# Reshaping a helical minibinder against a KOW domain-containing protein

The target is a KOW domain-containing protein from Bacillaceae, possibly a single domain of it. Its binding site lies mainly on beta strands and the adjoining loops.

Target sequence: MEEQDKEKEIEIEKPPVEIGETVTITKGEYKGEDAKVIAVYTNSIAVELNKMQKDGTLARTVFSHKEYKLKKN

Starting 88-residue minibinder: SEEERRFYRRKLRALRRMLERAYELADRGEASEEEEDALEELIVELSMAIDAAEHGIPVGQYVRRFMRAFREVARRHPSVARRVLAAL

Folding the sequences together gives this model.
């Protein structure tokens, strides 16, 4: 029985948010604005802002995990 | 143009190489606490530029943000900066 197999999973910090949640931006030019999480990465999230682009899609940007907070209902 | 796409791909490969190197250096556990903090900062900044590219977000602002962080790290921890650059 290989005990290493049971403990292969790397212990990683849980991401602070999940896809679909709304966050409030805390730094930069979008400070104070709300955004919807569309992807979560190890060191960042990608979000959609409430700003329409010319092609009819919402503007997207990336923030580090220190640049937003989860918006409470 | 094809030349613009080739330049963009080279830039992205360079960012990925530096990110991999920064993780490798952090995983060795040989850096001081201050040097580990610098590596973590570079890892975050490099990750953001790469993540932006994956979503088709123009990377220029993130590359400039990384370069500002890199210059500060190079000033305070030149050995760390040199070792990360060695990936290129």

The target offers nonpolar surface at Ile38, Ala39, Ala46 and Val62, an aromatic ring at Tyr41, polar groups at Asn43, Ser44 and Thr61, and charges at Arg60 and Glu67. The binder meets it chiefly through helix 2, supported by helices 1 and 3 and a loop.

All structures and binding outcomes here are computed, not measured in a laboratory. Each step makes one swap in the baseline, the best design so far.

## Step 1: Leucine in place of Ile43

Leucine in place of the binder's Ile43, on helix 2, is expected to reduce affinity sharply. Isoleucine only grazes the target's Asn43, yet the variant has no reliable bound arrangement. So marginal a contact does not explain the loss.

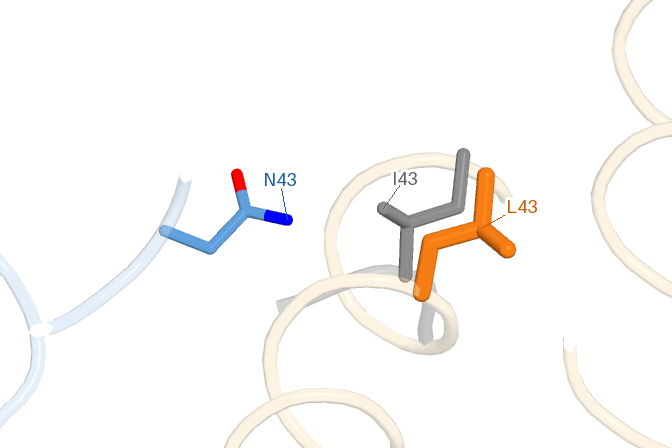
Leucine (orange) in place of Ile43 (gray), with the target's Asn43 (blue). In every panel, a dashed line is a polar contact in that particular model; the text follows the consensus of the predictions, so the two can differ.

## Step 2: Phenylalanine in place of Tyr23

With phenylalanine in place of Tyr23, on helix 1, predicted binding is greatly reduced. Tyrosine hydrogen-bonds to the target's Asn43, and without its hydroxyl the binder cannot be placed with confidence. That polar group appears to matter in the starting design.

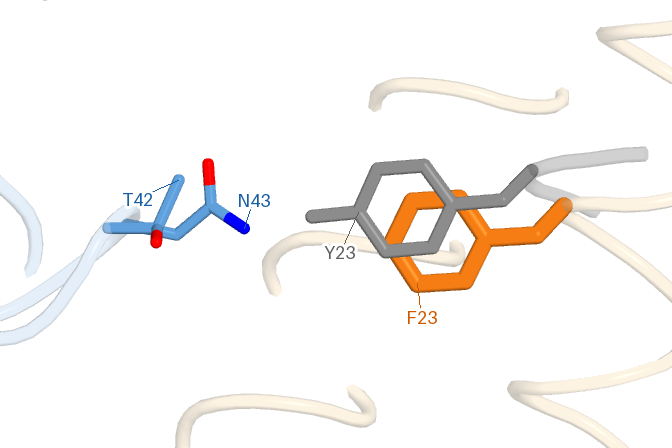
Phenylalanine in place of Tyr23, with the target's Thr42 and Asn43.

## Step 3: Glutamate in place of His55

Glutamate in place of His55, on helix 2, is expected to enhance affinity. Histidine lies against the target's Ile38, Ala39, Tyr41 and Ala46 and hydrogen-bonds to Tyr41. Glutamate keeps that bond and the packing against Tyr41 and Ala46, while the binder's Tyr23 loses its bond to target Asn43.

The contacts alone do not account for the gain. A negative charge may suit the neighborhood of the target's Arg60, although no salt bridge appears. Glu55 joins the baseline.

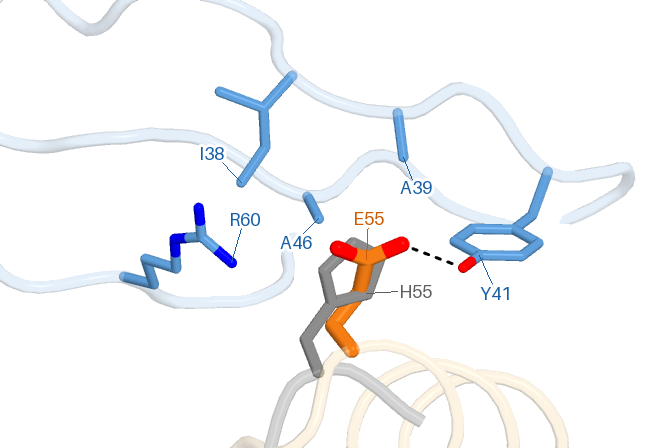
Glutamate in place of His55, with the target's Ile38, Ala39, Tyr41, Ala46 and Arg60.

## Step 4: Tyrosine in place of Glu55

Tyrosine in place of Glu55 underperforms badly in silico. Glutamate's contacts with the target's Tyr41 and Ala46 give way to an uncertain complex. Tyrosine can also form hydrogen bonds, but its long, rigid side chain may not fit where glutamate and histidine do.

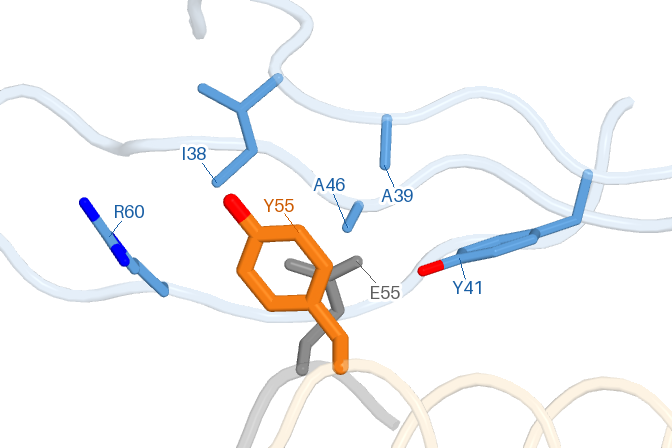
Tyrosine in place of Glu55, with the target's Ile38, Ala39, Tyr41, Ala46 and Arg60.

## Step 5: Histidine in place of Val44

A binder with histidine in place of Val44, on helix 2, is predicted to bind far worse. Valine rests against the target's Asn43, whereas histidine yields no dependable binding mode. A larger, more polar ring may be hard to accommodate beside this target loop.

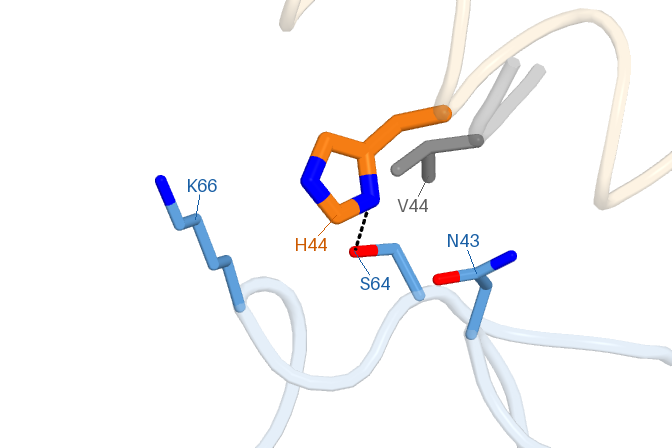
Histidine in place of Val44, with the target's Asn43, Ser64 and Lys66.

## Step 6: Glutamate in place of Asp51

Glutamate in place of Asp51, on helix 2, is far inferior by the score. Aspartate sits against the target's Tyr41 and hydrogen-bonds to its Ser44, but the variant's position on the target is uncertain. Since the charge is the same, the extra methylene probably carries the carboxylate past its partner.

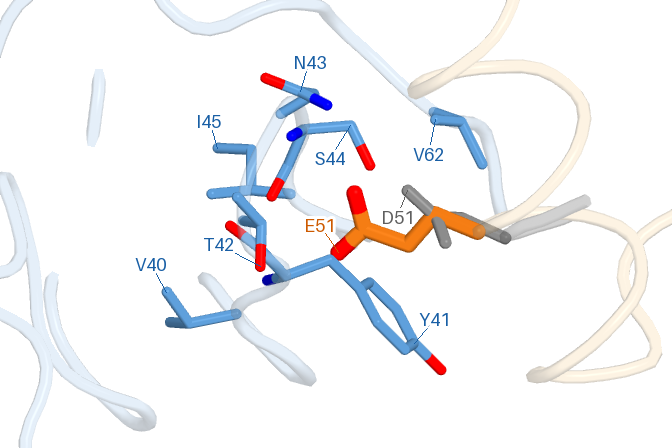
Glutamate in place of Asp51, overlaid on the earlier design's pose, with target residues including Tyr41, Asn43 and Ser44.

## Step 7: Phenylalanine in place of Tyr62

With phenylalanine in place of Tyr62, on helix 3, predicted binding is improved. Tyrosine hydrogen-bonds to the target's Thr61 and to the backbone of its Val62, and also packs against that valine. Phenylalanine retains only the packing.

A hydroxyl must shed water to enter an interface, and these bonds may not have repaid that cost. Phe62 is carried forward alongside Glu55.

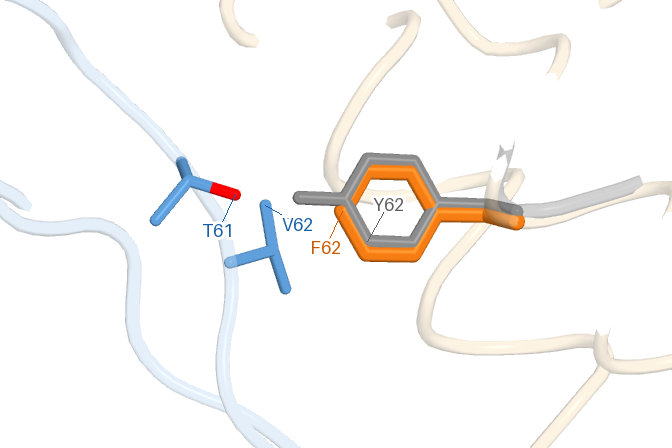
Phenylalanine in place of Tyr62, with the target's Thr61 and Val62.

## Step 8: Threonine in place of Ser47

Threonine in place of Ser47, on helix 2, is expected to reduce affinity greatly. The hydrogen bond to the target's Asn43 survives, but the packing against it is lost, and the binder's Glu54 no longer leans on target Tyr41. The added methyl group may disturb how closely the helix sits.

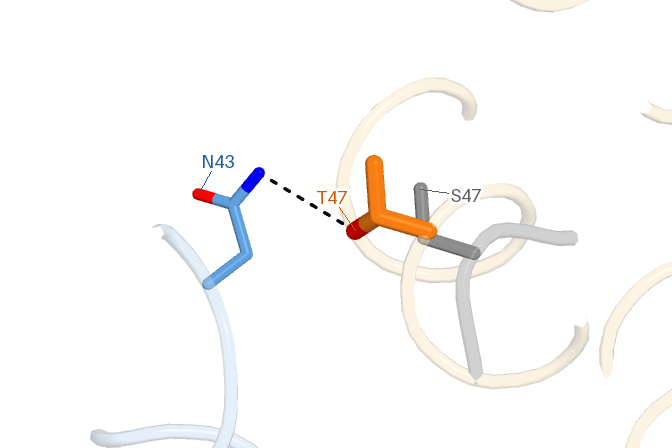
Threonine in place of Ser47, with the target's Asn43.

## Step 9: Proline in place of Gly60

Proline in place of Gly60, on helix 3, outperforms the baseline in silico. Neither residue makes a lasting contact with the target. Elsewhere, the binder's Tyr23 regains its hydrogen bond to target Asn43, while the binder's Val44 stops packing against that residue.

The benefit is presumably indirect: proline restricts a backbone that glycine leaves flexible, and may steady the start of helix 3. Pro60 enters the baseline.

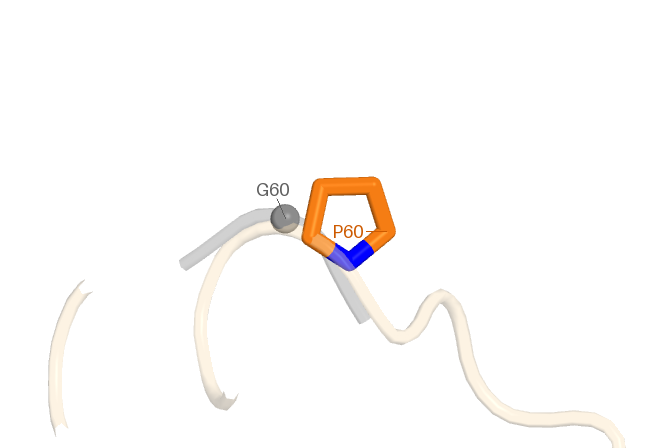
Proline in place of Gly60, with no target residue near enough to be drawn.

## Step 10: Phenylalanine in place of Ile57

Phenylalanine in place of Ile57, in the loop between helices 2 and 3, leaves predicted binding much reduced. Isoleucine nestles against the target's Arg60 and Thr61, while the variant finds no convincing placement. The ring may be the wrong shape for a spot suited to a compact aliphatic group.

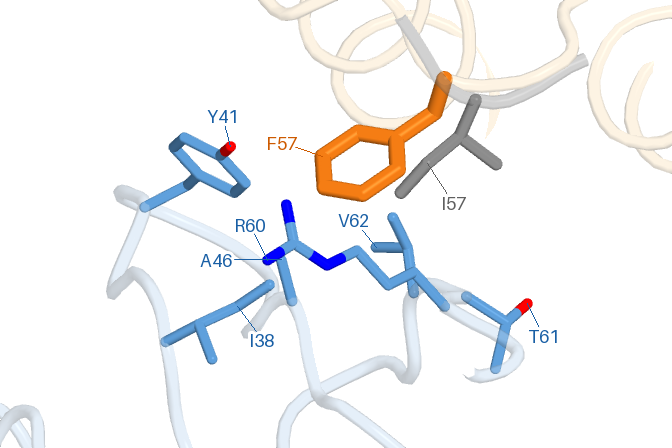
Phenylalanine in place of Ile57, with target residues including Ala46, Arg60, Thr61 and Val62.

## Step 11: Glutamate in place of Asp51

Glutamate in place of Asp51, now alongside Phe62 and Pro60, again underperforms severely in silico. Aspartate still engages the target's Tyr41 and Ser44, and lengthening it leaves the complex in doubt. The same result in two backgrounds strengthens the inference that reach matters.

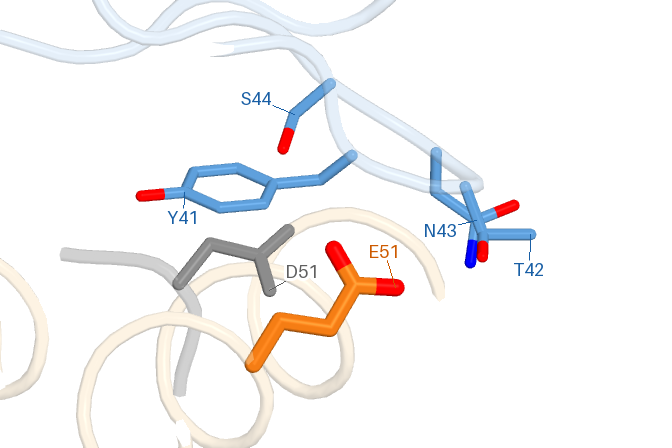
Glutamate in place of Asp51, with the target's Tyr41, Thr42, Asn43 and Ser44.

## Step 12: Serine in place of Asp51

With serine in place of Asp51, the design is predicted to bind far worse. No trustworthy arrangement replaces aspartate's contacts with the target's Tyr41 and Ser44. Serine is shorter and uncharged, so together with glutamate it suggests a need for aspartate's length, and perhaps its charge.

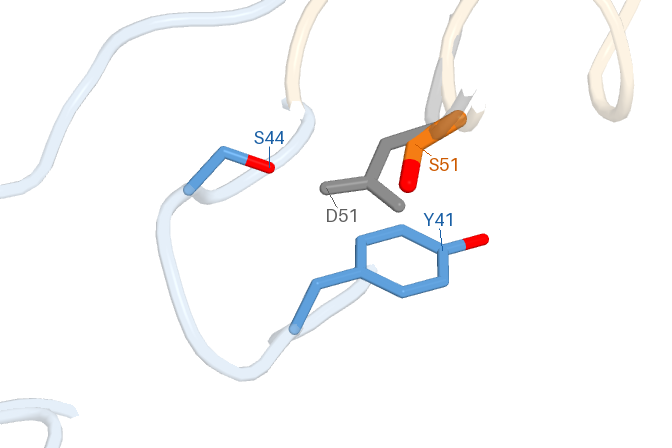
Serine in place of Asp51, overlaid on the earlier design's pose, with the target's Tyr41 and Ser44.

## Step 13: Phenylalanine in place of Glu55

Phenylalanine in place of Glu55 is inferior by the score. In this baseline, glutamate touches the target's Ala39, Tyr41 and Ala46 and hydrogen-bonds to Tyr41. Phenylalanine covers the target's Ile38, Ala39, Ala46 and Arg60 but abandons Tyr41. The new packing apparently cannot make up for the lost bond and charge.

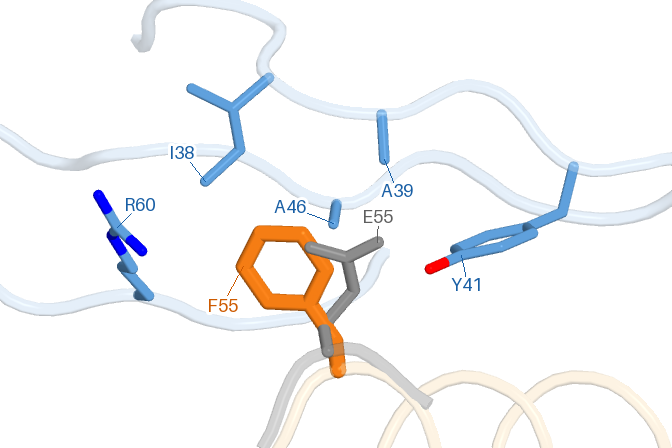
Phenylalanine in place of Glu55, with the target's Ile38, Ala39, Tyr41, Ala46 and Arg60.

## Step 14: Glutamate in place of Ile57

Glutamate in place of Ile57 is expected to reduce affinity steeply. Although a carboxylate could in principle pair with the target's Arg60, no reliable complex emerges. Isoleucine's nonpolar fit against Arg60 and Thr61 seems to matter more than a complementary charge.

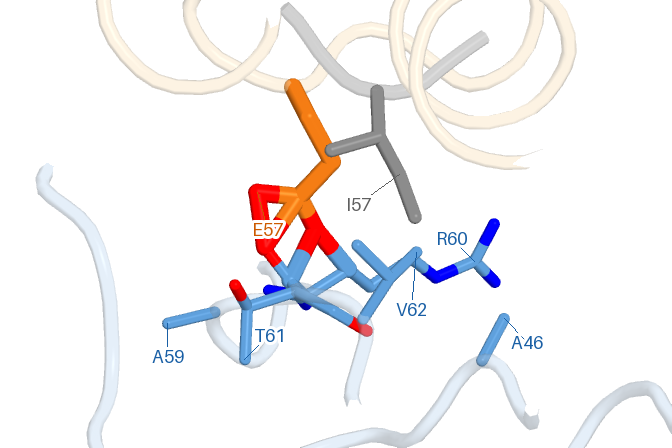
Glutamate in place of Ile57, with target residues including Arg60, Thr61 and Val62.

## Step 15: Phenylalanine in place of Ala52

Phenylalanine in place of Ala52, on helix 2, is far inferior by the score. Alanine only brushes the target's Val62, and the variant cannot be confidently positioned. There is probably too little room for a ring, since a light contact need not imply an empty pocket.

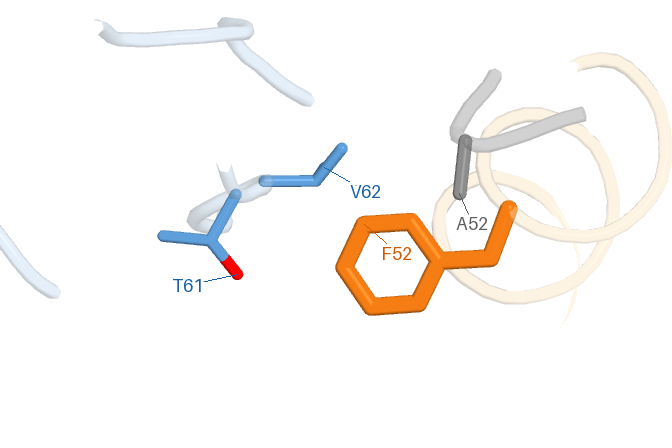
Phenylalanine in place of Ala52, overlaid on the earlier design's pose, with the target's Thr61 and Val62.

## Step 16: Histidine in place of Ile57

With histidine in place of Ile57, predicted binding is greatly reduced. Isoleucine's packing against the target's Arg60 and Thr61 gives way to an ill-defined complex. Like phenylalanine and glutamate, histidine probably lacks the branched, aliphatic character this spot favors.

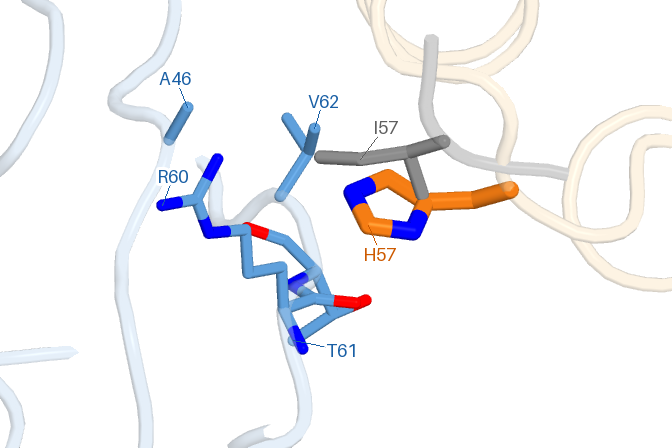
Histidine in place of Ile57, with the target's Ala46, Arg60, Thr61 and Val62.

## The resulting design

The best design carries glutamate in place of His55, proline in place of Gly60 and phenylalanine in place of Tyr62. It is predicted to bind far better than the starting design, and its interface is modelled with confidence.

Final sequence: SEEERRFYRRKLRALRRMLERAYELADRGEASEEEEDALEELIVELSMAIDAAEEGIPVPQFVRRFMRAFREVARRHPSVARRVLAAL

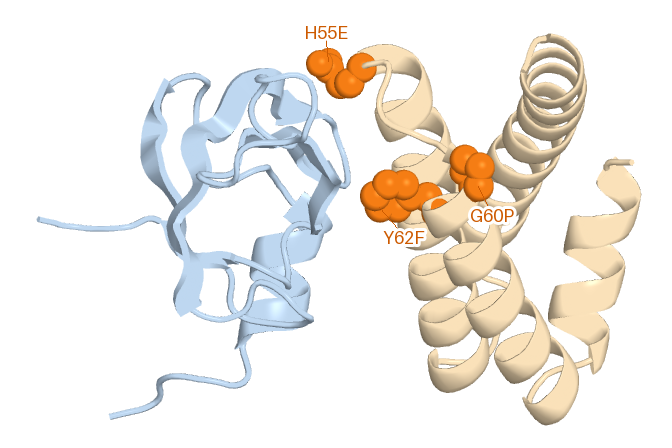
The final complex, with the target pale blue, the binder pale orange and the changed side chains as orange spheres.

## What this target wants from a binder

Around the target's Tyr41, Asn43 and Ser44, the predictions favor precisely sized polar groups. The binder's Tyr23 and Ser47 hydrogen-bond to Asn43, its Asp51 to Ser44, and its Glu55 to Tyr41, against which its Glu54 also rests.

Along the target's strand from Arg60 to Ser64, they favor nonpolar packing by the binder's Ile57 and Phe62. The binder's Met48 also lies on this strand, and its Arg65 forms a salt bridge with target Glu67, though neither was varied. Away from the contacts, proline is preferred to glycine at binder position 60.

The predictions argue against rings at binder positions 44, 52, 55 and 57, and against glutamate at 57. They also warn against seemingly mild swaps: leucine in place of Ile43, phenylalanine in place of Tyr23, threonine in place of Ser47, and glutamate or serine in place of Asp51.